Mutations in a minibinder against a Lachnospiraceae DUF4263 domain-containing protein

Target, a DUF4263 domain-containing protein from Lachnospiraceae (possibly one domain of it): MIKTIKNDAQLCNYTTHQIEDAGIEVAIDDTLDKEQYIGIKIDDYYMGLNLQGETPKAVDFIVAVDCTCDSYVLYIMEFKNTGRPGAYTTSAINEKFDTAINRFLKQDFKYIFENDRFKYKDIKLYLVTSAYKEAMKYNNYAEFVRIKKLVENKDTLGNDLLLSNKPFYFRGKLLYIQREIPPNPVVRRIL

Starting 64-residue binder: MTVTELVKRVIDIIQIILGIRLDPSYKMLVMYVVREMAPDKGLTFTDEEIDEATDKALEELASQ

Predicted complex (target, then binder):
Amino acid sequence: MIKTIKNDAQLCNYTTHQIEDAGIEVAIDDTLDKEQYIGIKIDDYYMGLNLQGETPKAVDFIVAVDCTCDSYVLYIMEFKNTGRPGAYTTSAINEKFDTAINRFLKQDFKYIFENDRFKYKDIKLYLVTSAYKEAMKYNNYAEFVRIKKLVENKDTLGNDLLLSNKPFYFRGKLLYIQREIPPNPVVRRIL
Amino acid sequence: MTVTELVKRVIDIIQIILGIRLDPSYKMLVMYVVREMAPDKGLTFTDEEIDEATDKALEELASQ
Repeated sequence: MIKTIKNDAQLCNYTTHQIEDAGIEVAIDDTLDKEQYIGIKIDDYYMGLNLQGETPKAVDFIVAVDCTCDSYVLYIMEFKNTGRPGAYTTSAINEKFDTAINRFLKQDFKYIFENDRFKYKDIKLYLVTSAYKEAMKYNNYAEFVRIKKLVENKDTLGNDLLLSNKPFYFRGKLLYIQREIPPNPVVRRIL
Repeated sequence: MTVTELVKRVIDIIQIILGIRLDPSYKMLVMYVVREMAPDKGLTFTDEEIDEATDKALEELASQ
């Protein structure tokens, strides 16, 4: 899969080994070399197509990680600098992940990502936010951390009213958007 | 600090944490966080005060 993406005529100009946008960077596990993972800037890909009408709204990155034996993990990630609370709705975020899964993976690049040769250990949907700038703006980081813990605790008790209650489906897997804050997630193998 | 001020502060922080704009479906989450935060600030509000302030704040946000 990794070499197939790197050599693809449509994707080769949108690949990267640095997973960074809007001042947010996701770390790569130090055991991975550049032959074992690849990032795809899928929002930039759709922006570059010069389509008439509206450009598809996609997440920032898909990262493919080689887990050996033709098995892989996908990290599907939207990066959000939260300097403007309320700039995005739940439906706008869901649209971006829907484009990544139901258009990019299942239609436009189906010959790569729905190739039966390739197996998936996991498929991870992450909304990655930089909360530290806004926490410093409020001048009360302790309050921010307290509220973050309360929100995470409520979600783990089966509250389905949060962003993660819309399911996505890919290759027989049921997927939910998970929220992460740097230094998480770390892009790594699943063995 | 008023109940309205606390509710709006909690909403702002939750929106930063989640990276999205809240709507009325988040009412129970907002009320839960407000009830937990009020004692930390030495504040006492009734459930009715929190309920009314949360409804109003989320309705105002939905109209933007």

The site centered on the target helix carrying Glu143, Phe144, Arg146, Ile147 and Leu150, and extended to the loop around Pro85. The binder met it with its first helix (Arg9 to Leu18), a loop (Gly19 to Arg21) and its second helix (Tyr26 to Lys41). Throughout, residues numbered up to 64 are the binder's and higher numbers are the target's. All structures and reported effects were computed, not measured.

Against the starting design, Gly19Tyr/Ile20Val likely won on binding by a wide margin. Gly19 had only grazed the target. Tyr19 lay against Lys80, Pro85, Thr129, Ala131 and Glu134, and hydrogen-bonded to Ser130 and the Thr82 backbone. Val20 kept the contact with Ile93, gave up Leu163 and formed a backbone hydrogen bond with Pro85. Tyrosine plausibly suited this partly polar recess by supplying both a broad ring and a hydroxyl, although neither mutation was tested alone. Both were carried forward.

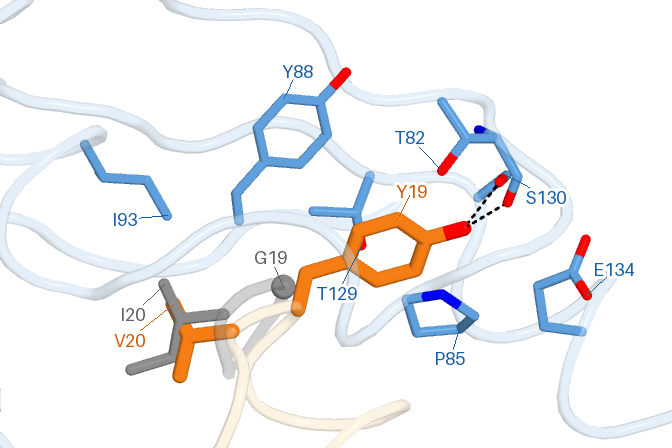
Gly19Tyr/Ile20Val near target Thr82, Pro85, Ile93, Ser130 and Glu134, with old side chains in gray, new ones in orange and target residues in blue. Throughout, dashed lines are the polar contacts of just the one model drawn; only those that persist from model to model count as bonds in the text.

When Val10Arg/Lys41Val was modeled on this new best design, the complex was strongly destabilized. Val10 had scarcely reached Ile147, and Arg10 formed a salt bridge with Glu143. Val41, however, lost the lysine's bridge to the same glutamate, and binder Arg9 stopped packing against it. The relocated charge may have crowded Arg9 instead of replacing Lys41. The pair was dropped.

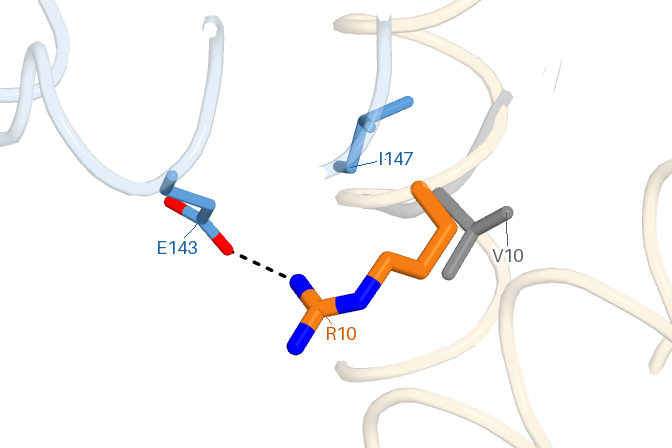
Val10Arg with target Glu143 and Ile147.

Applied to the best design so far, Leu18Arg/Asp40Glu was predicted to disfavor binding heavily. Arg18 kept the leucine's packing and backbone hydrogen bond with Arg179 and added a salt bridge to Asp155, but it also placed a positive charge beside Arg179. Glu40 preserved the bridge to Arg146. Repulsion between the arginines was a plausible cost, and binder Tyr19 also lost its bond to Thr82. Neither mutation was kept.

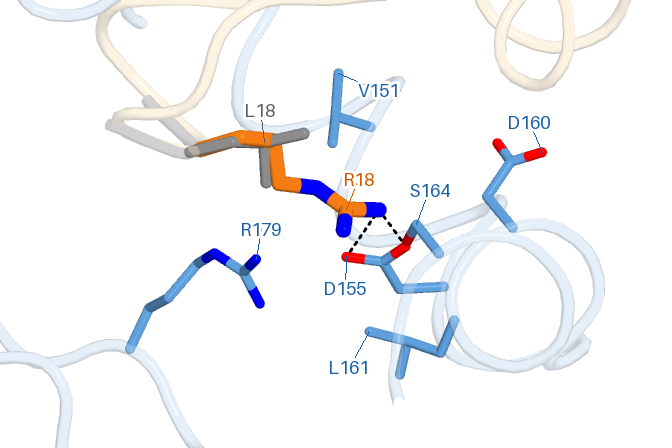
Leu18Arg among target Val151, Asp155, Leu161 and Arg179.

Predicted affinity after Arg21Leu/Ser25Gly was greatly reduced relative to the best design so far, and the pair was discarded. Arg21 had rested on Gly86 and hydrogen-bonded to the backbones of Gly86 and Tyr88, while Ser25 had only brushed Leu162. The mutant could not be placed reliably on the target, so its contacts were unknown. Leucine lacks side-chain hydrogen-bond donors and glycine tends to loosen a helix, so either could have contributed.

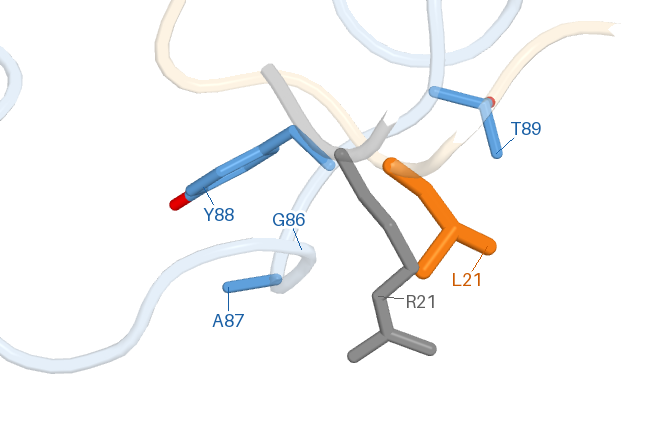
Arg21Leu beside target Gly86, Ala87, Tyr88 and Thr89.

The best design so far was next modified by Leu29Arg/Met37Ile, and its predicted affinity fell sharply. Leu29 had packed against Val151, which Arg29 hardly reached. Met37 had spanned Glu143, Arg146, Ile147 and Leu150, whereas Ile37 met only Ile147. A long, flexible methionine probably covered this helix face better than a short, branched residue could. Both mutations thinned the hydrophobic contact, and neither was retained.

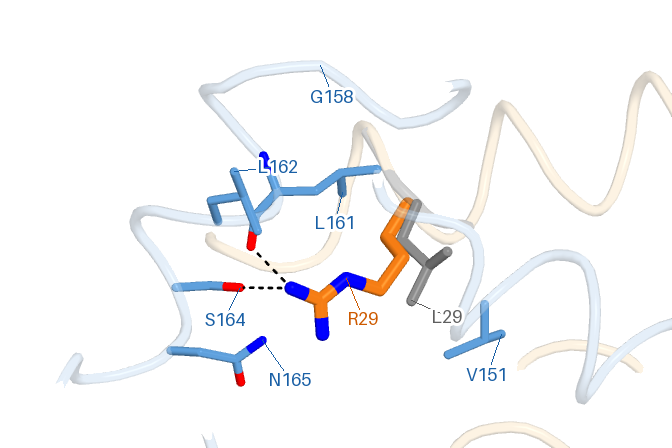
Leu29Arg near target Val151, Leu161 and Leu162.

Against the best design so far, Arg9Tyr/Val20Phe likely lost on binding by a wide margin and was set aside. Arg9 had formed a salt bridge with Glu143, and Val20 had contacted Ile93 while bonding to the Pro85 backbone. No dependable binding arrangement emerged for the mutant. Tyrosine could not supply the charge, and phenylalanine may have been too bulky for the loop position.

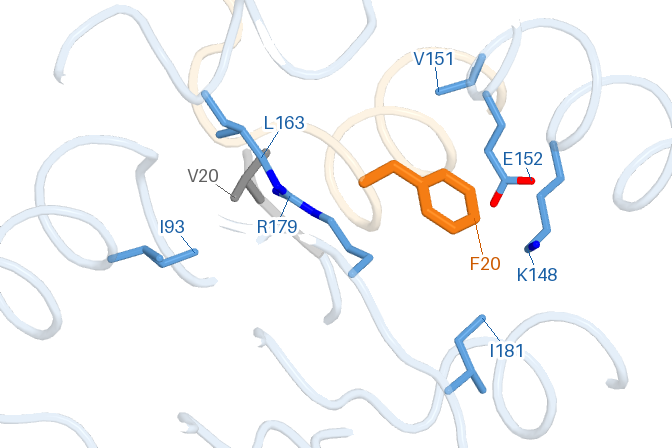
Val20Phe, laid onto the earlier design's pose, near target Ile93, Leu163 and Arg179.

When Asp12Asn/Ile16Gln was modeled, the complex was much less stable than with the best design so far. Asn12 exchanged packing against Tyr138 for a hydrogen bond to it. Ile16 had filled a largely nonpolar pocket formed by Pro85, Ala131, Glu134, Ala135, Tyr138 and Phe144, and Gln16 reached only Pro85 and Tyr138. A polar amide was probably a poor filling for that pocket. The pair was not adopted.

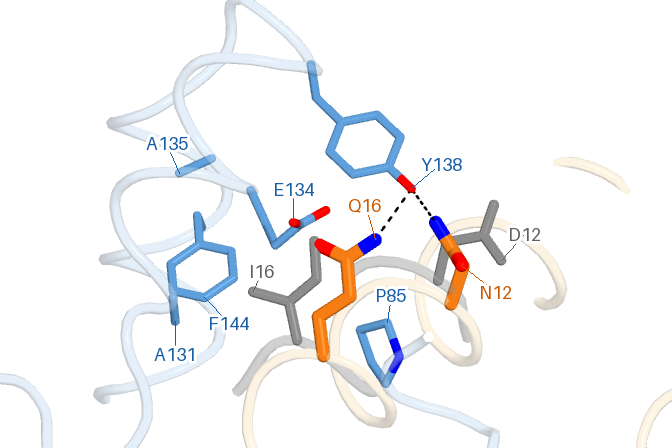
Asp12Asn/Ile16Gln with target Pro85, Ala131, Ala135, Tyr138 and Phe144.

Applied to the best design so far, Ile16Met/Tyr26Ser strongly disfavored binding in the prediction and was dropped. Met16 retained Pro85, Glu134 and Tyr138 but lost Ala131, Ala135 and Phe144. Because methionine is also nonpolar, this suggested that the pocket selected for shape as well as hydrophobicity. The short Ser26 lost the tyrosine's hydrogen bond to Thr90 and made no consistent contact, which could also explain the decline.

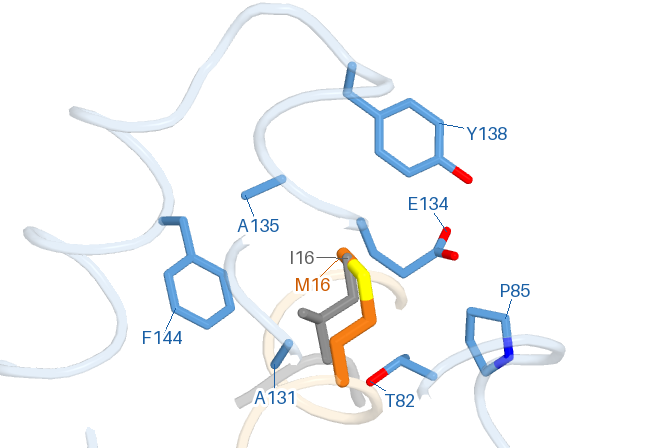
Ile16Met among target Pro85, Ala131, Glu134, Ala135, Tyr138 and Phe144.

Computed affinity after Val20Glu/Tyr26Lys was far below that of the best design so far. Glu20 lost the backbone bond to Pro85 and the packing against Ile93, and it only skimmed Arg179, forming no salt bridge. Lys26 lay against Asp160 instead of bonding to Thr90. A carboxylate was probably ill suited to the nonpolar surroundings of position 20. Neither mutation was kept.

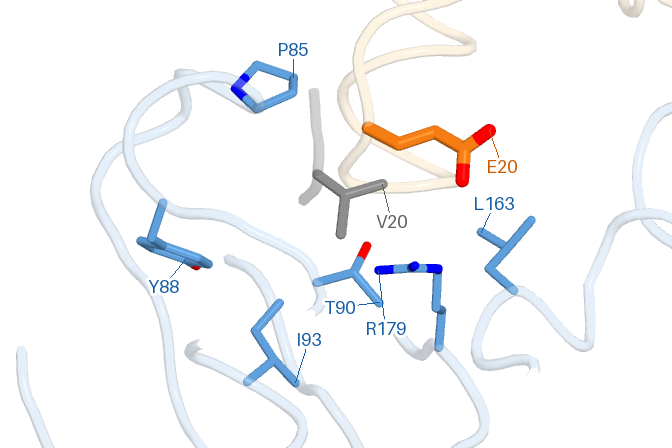
Val20Glu near target Pro85, Ile93, Leu163 and Arg179.

With Ile17Val/Tyr32Arg introduced into the best design so far, predicted affinity rose. Val17 kept Phe144, Lys148 and Val151 but no longer reached Ile147. Tyr32 had packed against Leu150 and Thr156, whereas Arg32 hydrogen-bonded to the Thr156 backbone, lay along Leu157 and formed a salt bridge with Asp160. Binder Leu18 also gained contacts with Val151 and Leu161. Arginine's reach and charge appeared to suit this acidic edge, though the smaller valine may have helped the helix settle. Both mutations were carried forward.

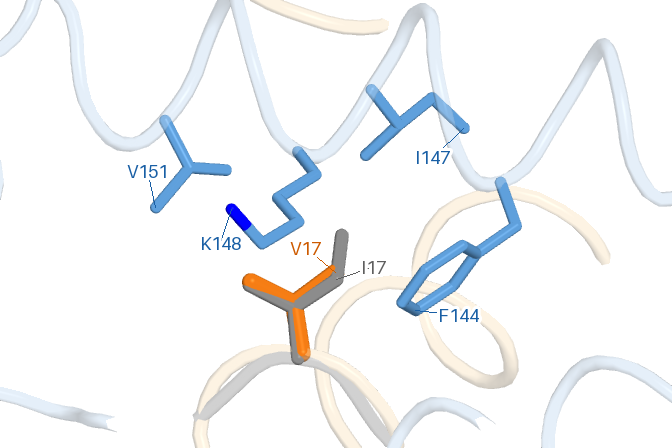
Ile17Val with target Phe144, Ile147, Lys148 and Val151.

Against this updated best design, Arg21Lys/Arg32Gln likely lost on binding. Lys21 reproduced the arginine's contact with Gly86 and its backbone bond with Tyr88. Gln32 lost both the Asp160 salt bridge and the Thr156 hydrogen bond, and kept only a faint contact with Leu157. The contacts thus pointed to the shorter, neutral residue at position 32, without excluding a cost from lysine. Both arginines were retained.

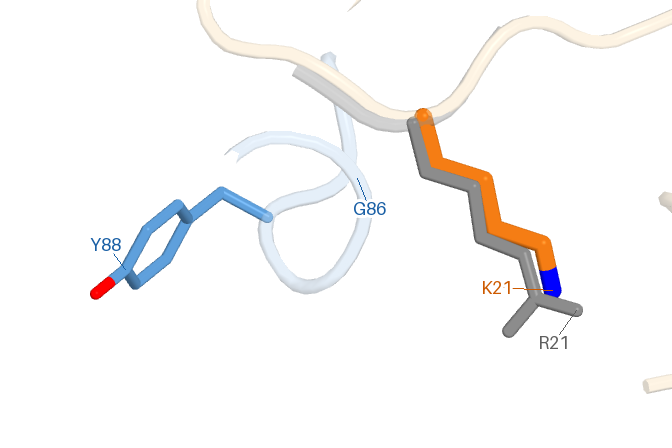
Arg21Lys beside target Gly86 and Tyr88.

When Ile16Phe/Tyr26Asp was modeled on the best design so far, the complex was severely destabilized, and its geometry was too uncertain to interpret. Phenylalanine may have overfilled the pocket between Pro85 and Phe144 that Ile16 had occupied. Aspartate was probably too short to replace Tyr26 against Thr90 and Ser164. The pair was discarded.

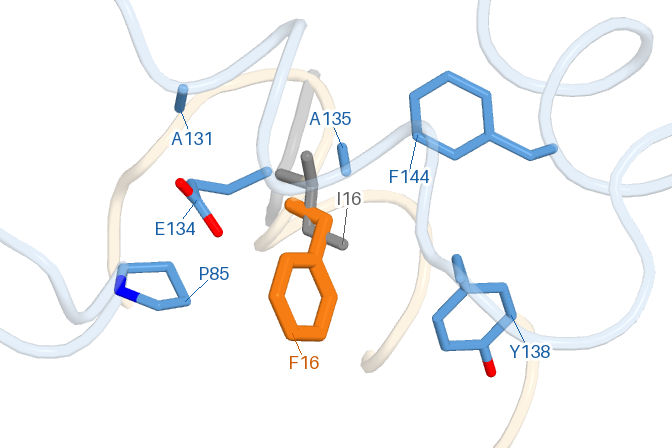
Ile16Phe among target Pro85, Ala131, Ala135, Tyr138 and Phe144.

Applied to the best design so far, Arg9Lys/Tyr19Arg was predicted to disfavor binding greatly, and it gave no trustworthy placement on the target. Lysine preserved the charge that had paired with Glu143, though with less reach. Arginine removed the ring and hydroxyl of Tyr19, which had fitted between Pro85, Thr129 and Ala131 and bonded to Thr82 and Ser130. That was the more drastic chemical change, but the two effects could not be separated. Neither mutation was kept.

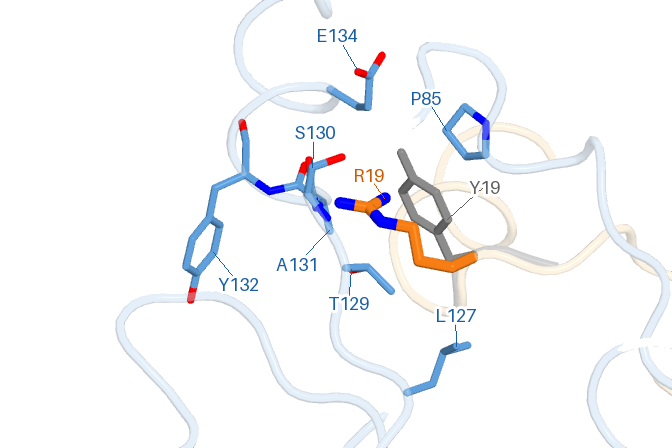
Tyr19Arg, laid onto the earlier design's pose, near target Pro85, Thr129, Ser130, Ala131 and Glu134.

Predicted affinity after Arg9Ser/Tyr26Phe was greatly reduced from the best design so far. Ser9 lost the Glu143 salt bridge and instead contacted Tyr138 and hydrogen-bonded to Asn139. Phe26, lacking a hydroxyl, lost the Thr90 bond and lay against Leu161. The binder shifted on the target, and its Ile16 left Pro85 and Ala131. The two lost polar contacts may have helped hold it in register. The pair was dropped.

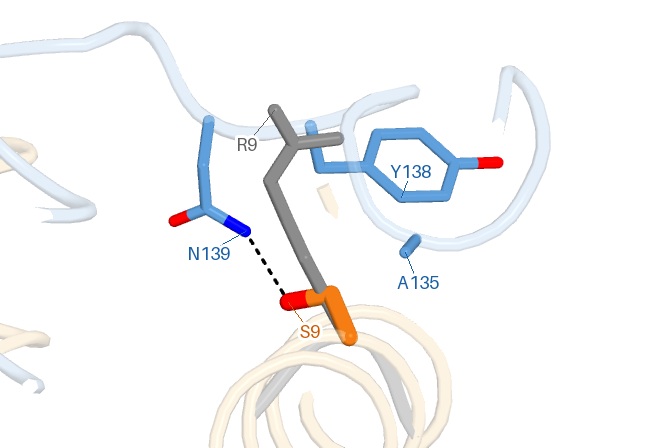
Arg9Ser near target Ala135, Tyr138 and Asn139, with the old binder laid onto the new pose.

The best design so far was then modified by Val10Thr/Glu36Leu, and its predicted affinity fell. Thr10, like valine, made only marginal contact with Ile147. Leu36 kept the packing against Leu150 but could not replace the glutamate's salt bridge with Arg146. That lost charge pair was the most evident cost, although binder Met28 and Leu29 also moved off Asp160. The mutations were not adopted.

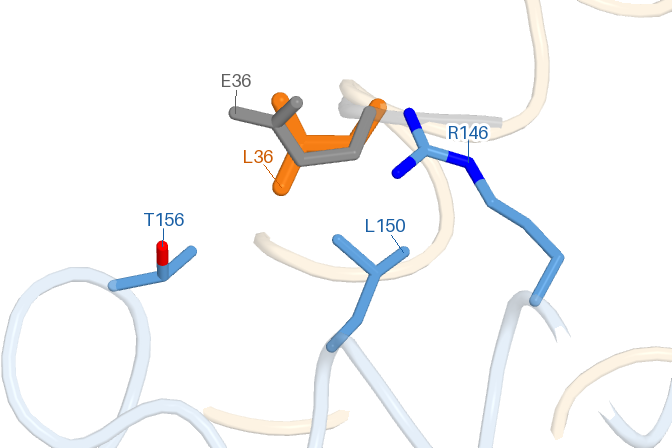
Glu36Leu with target Arg146, Leu150 and Thr156.

Against the best design so far, Arg21Phe/Arg32Phe likely lost on binding by a wide margin and was discarded. Phe21 packed against Pro85 and Gly86 but lost the backbone bond with Tyr88. Phe32 lay on Leu150 and Lys154, giving up Thr156, Leu157 and Asp160. Binder Ile16 and Val17 also lost some packing. Aromatic surface apparently did not compensate for the polar contacts at these positions.

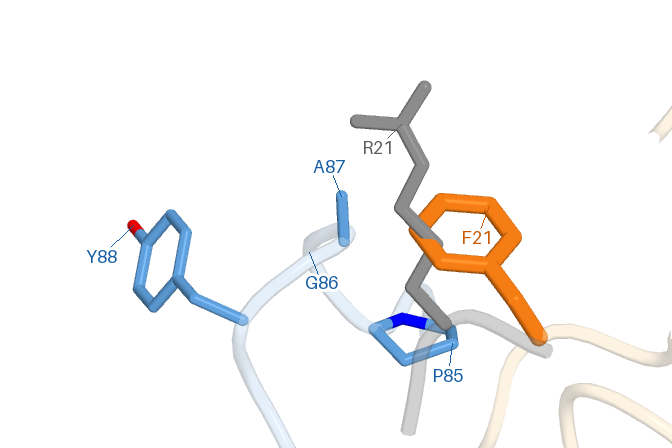
Arg21Phe beside target Pro85, Gly86, Ala87 and Tyr88.

The best design overall carried Ile17Val/Gly19Tyr/Ile20Val/Tyr32Arg. It was predicted to bind far better than the starting design, and its interface was modeled with confidence.

Final binder: MTVTELVKRVIDIIQIVLYVRLDPSYKMLVMRVVREMAPDKGLTFTDEEIDEATDKALEELASQ

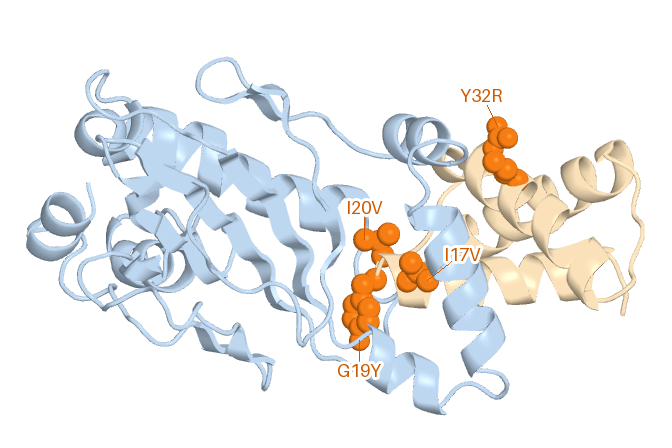
The whole final complex, with the target in pale blue, the binder in pale orange and the side chains that differ from the start as orange spheres.

The predictions favored a binder with a closely fitted nonpolar center, although paired mutations leave each individual preference an inference. That center comprised isoleucine at position 16 in the pocket beside target Phe144, aliphatic residues at 13, 17, 18, 29 and 33, and methionine at 37 across target Ile147 and Leu150. In the binder loop, the favored residues were tyrosine at 19, bonding to target Thr82 and Ser130, a compact valine at 20, and arginine at 21 with its backbone paired to target Tyr88. Tyrosine at 26 supplied a hydroxyl for target Thr90.

Around this center, the predictions favored complementary charges: Arg9 and Lys41 facing target Glu143, Glu36 and Asp40 facing target Arg146, and Arg32 facing target Asp160. They argued against polar, unbranched or aromatic replacements at 16, bulk or negative charge at 20, and a positive charge at 18 beside target Arg179. They also disfavored trading established salt bridges and hydrogen bonds for nonpolar surface.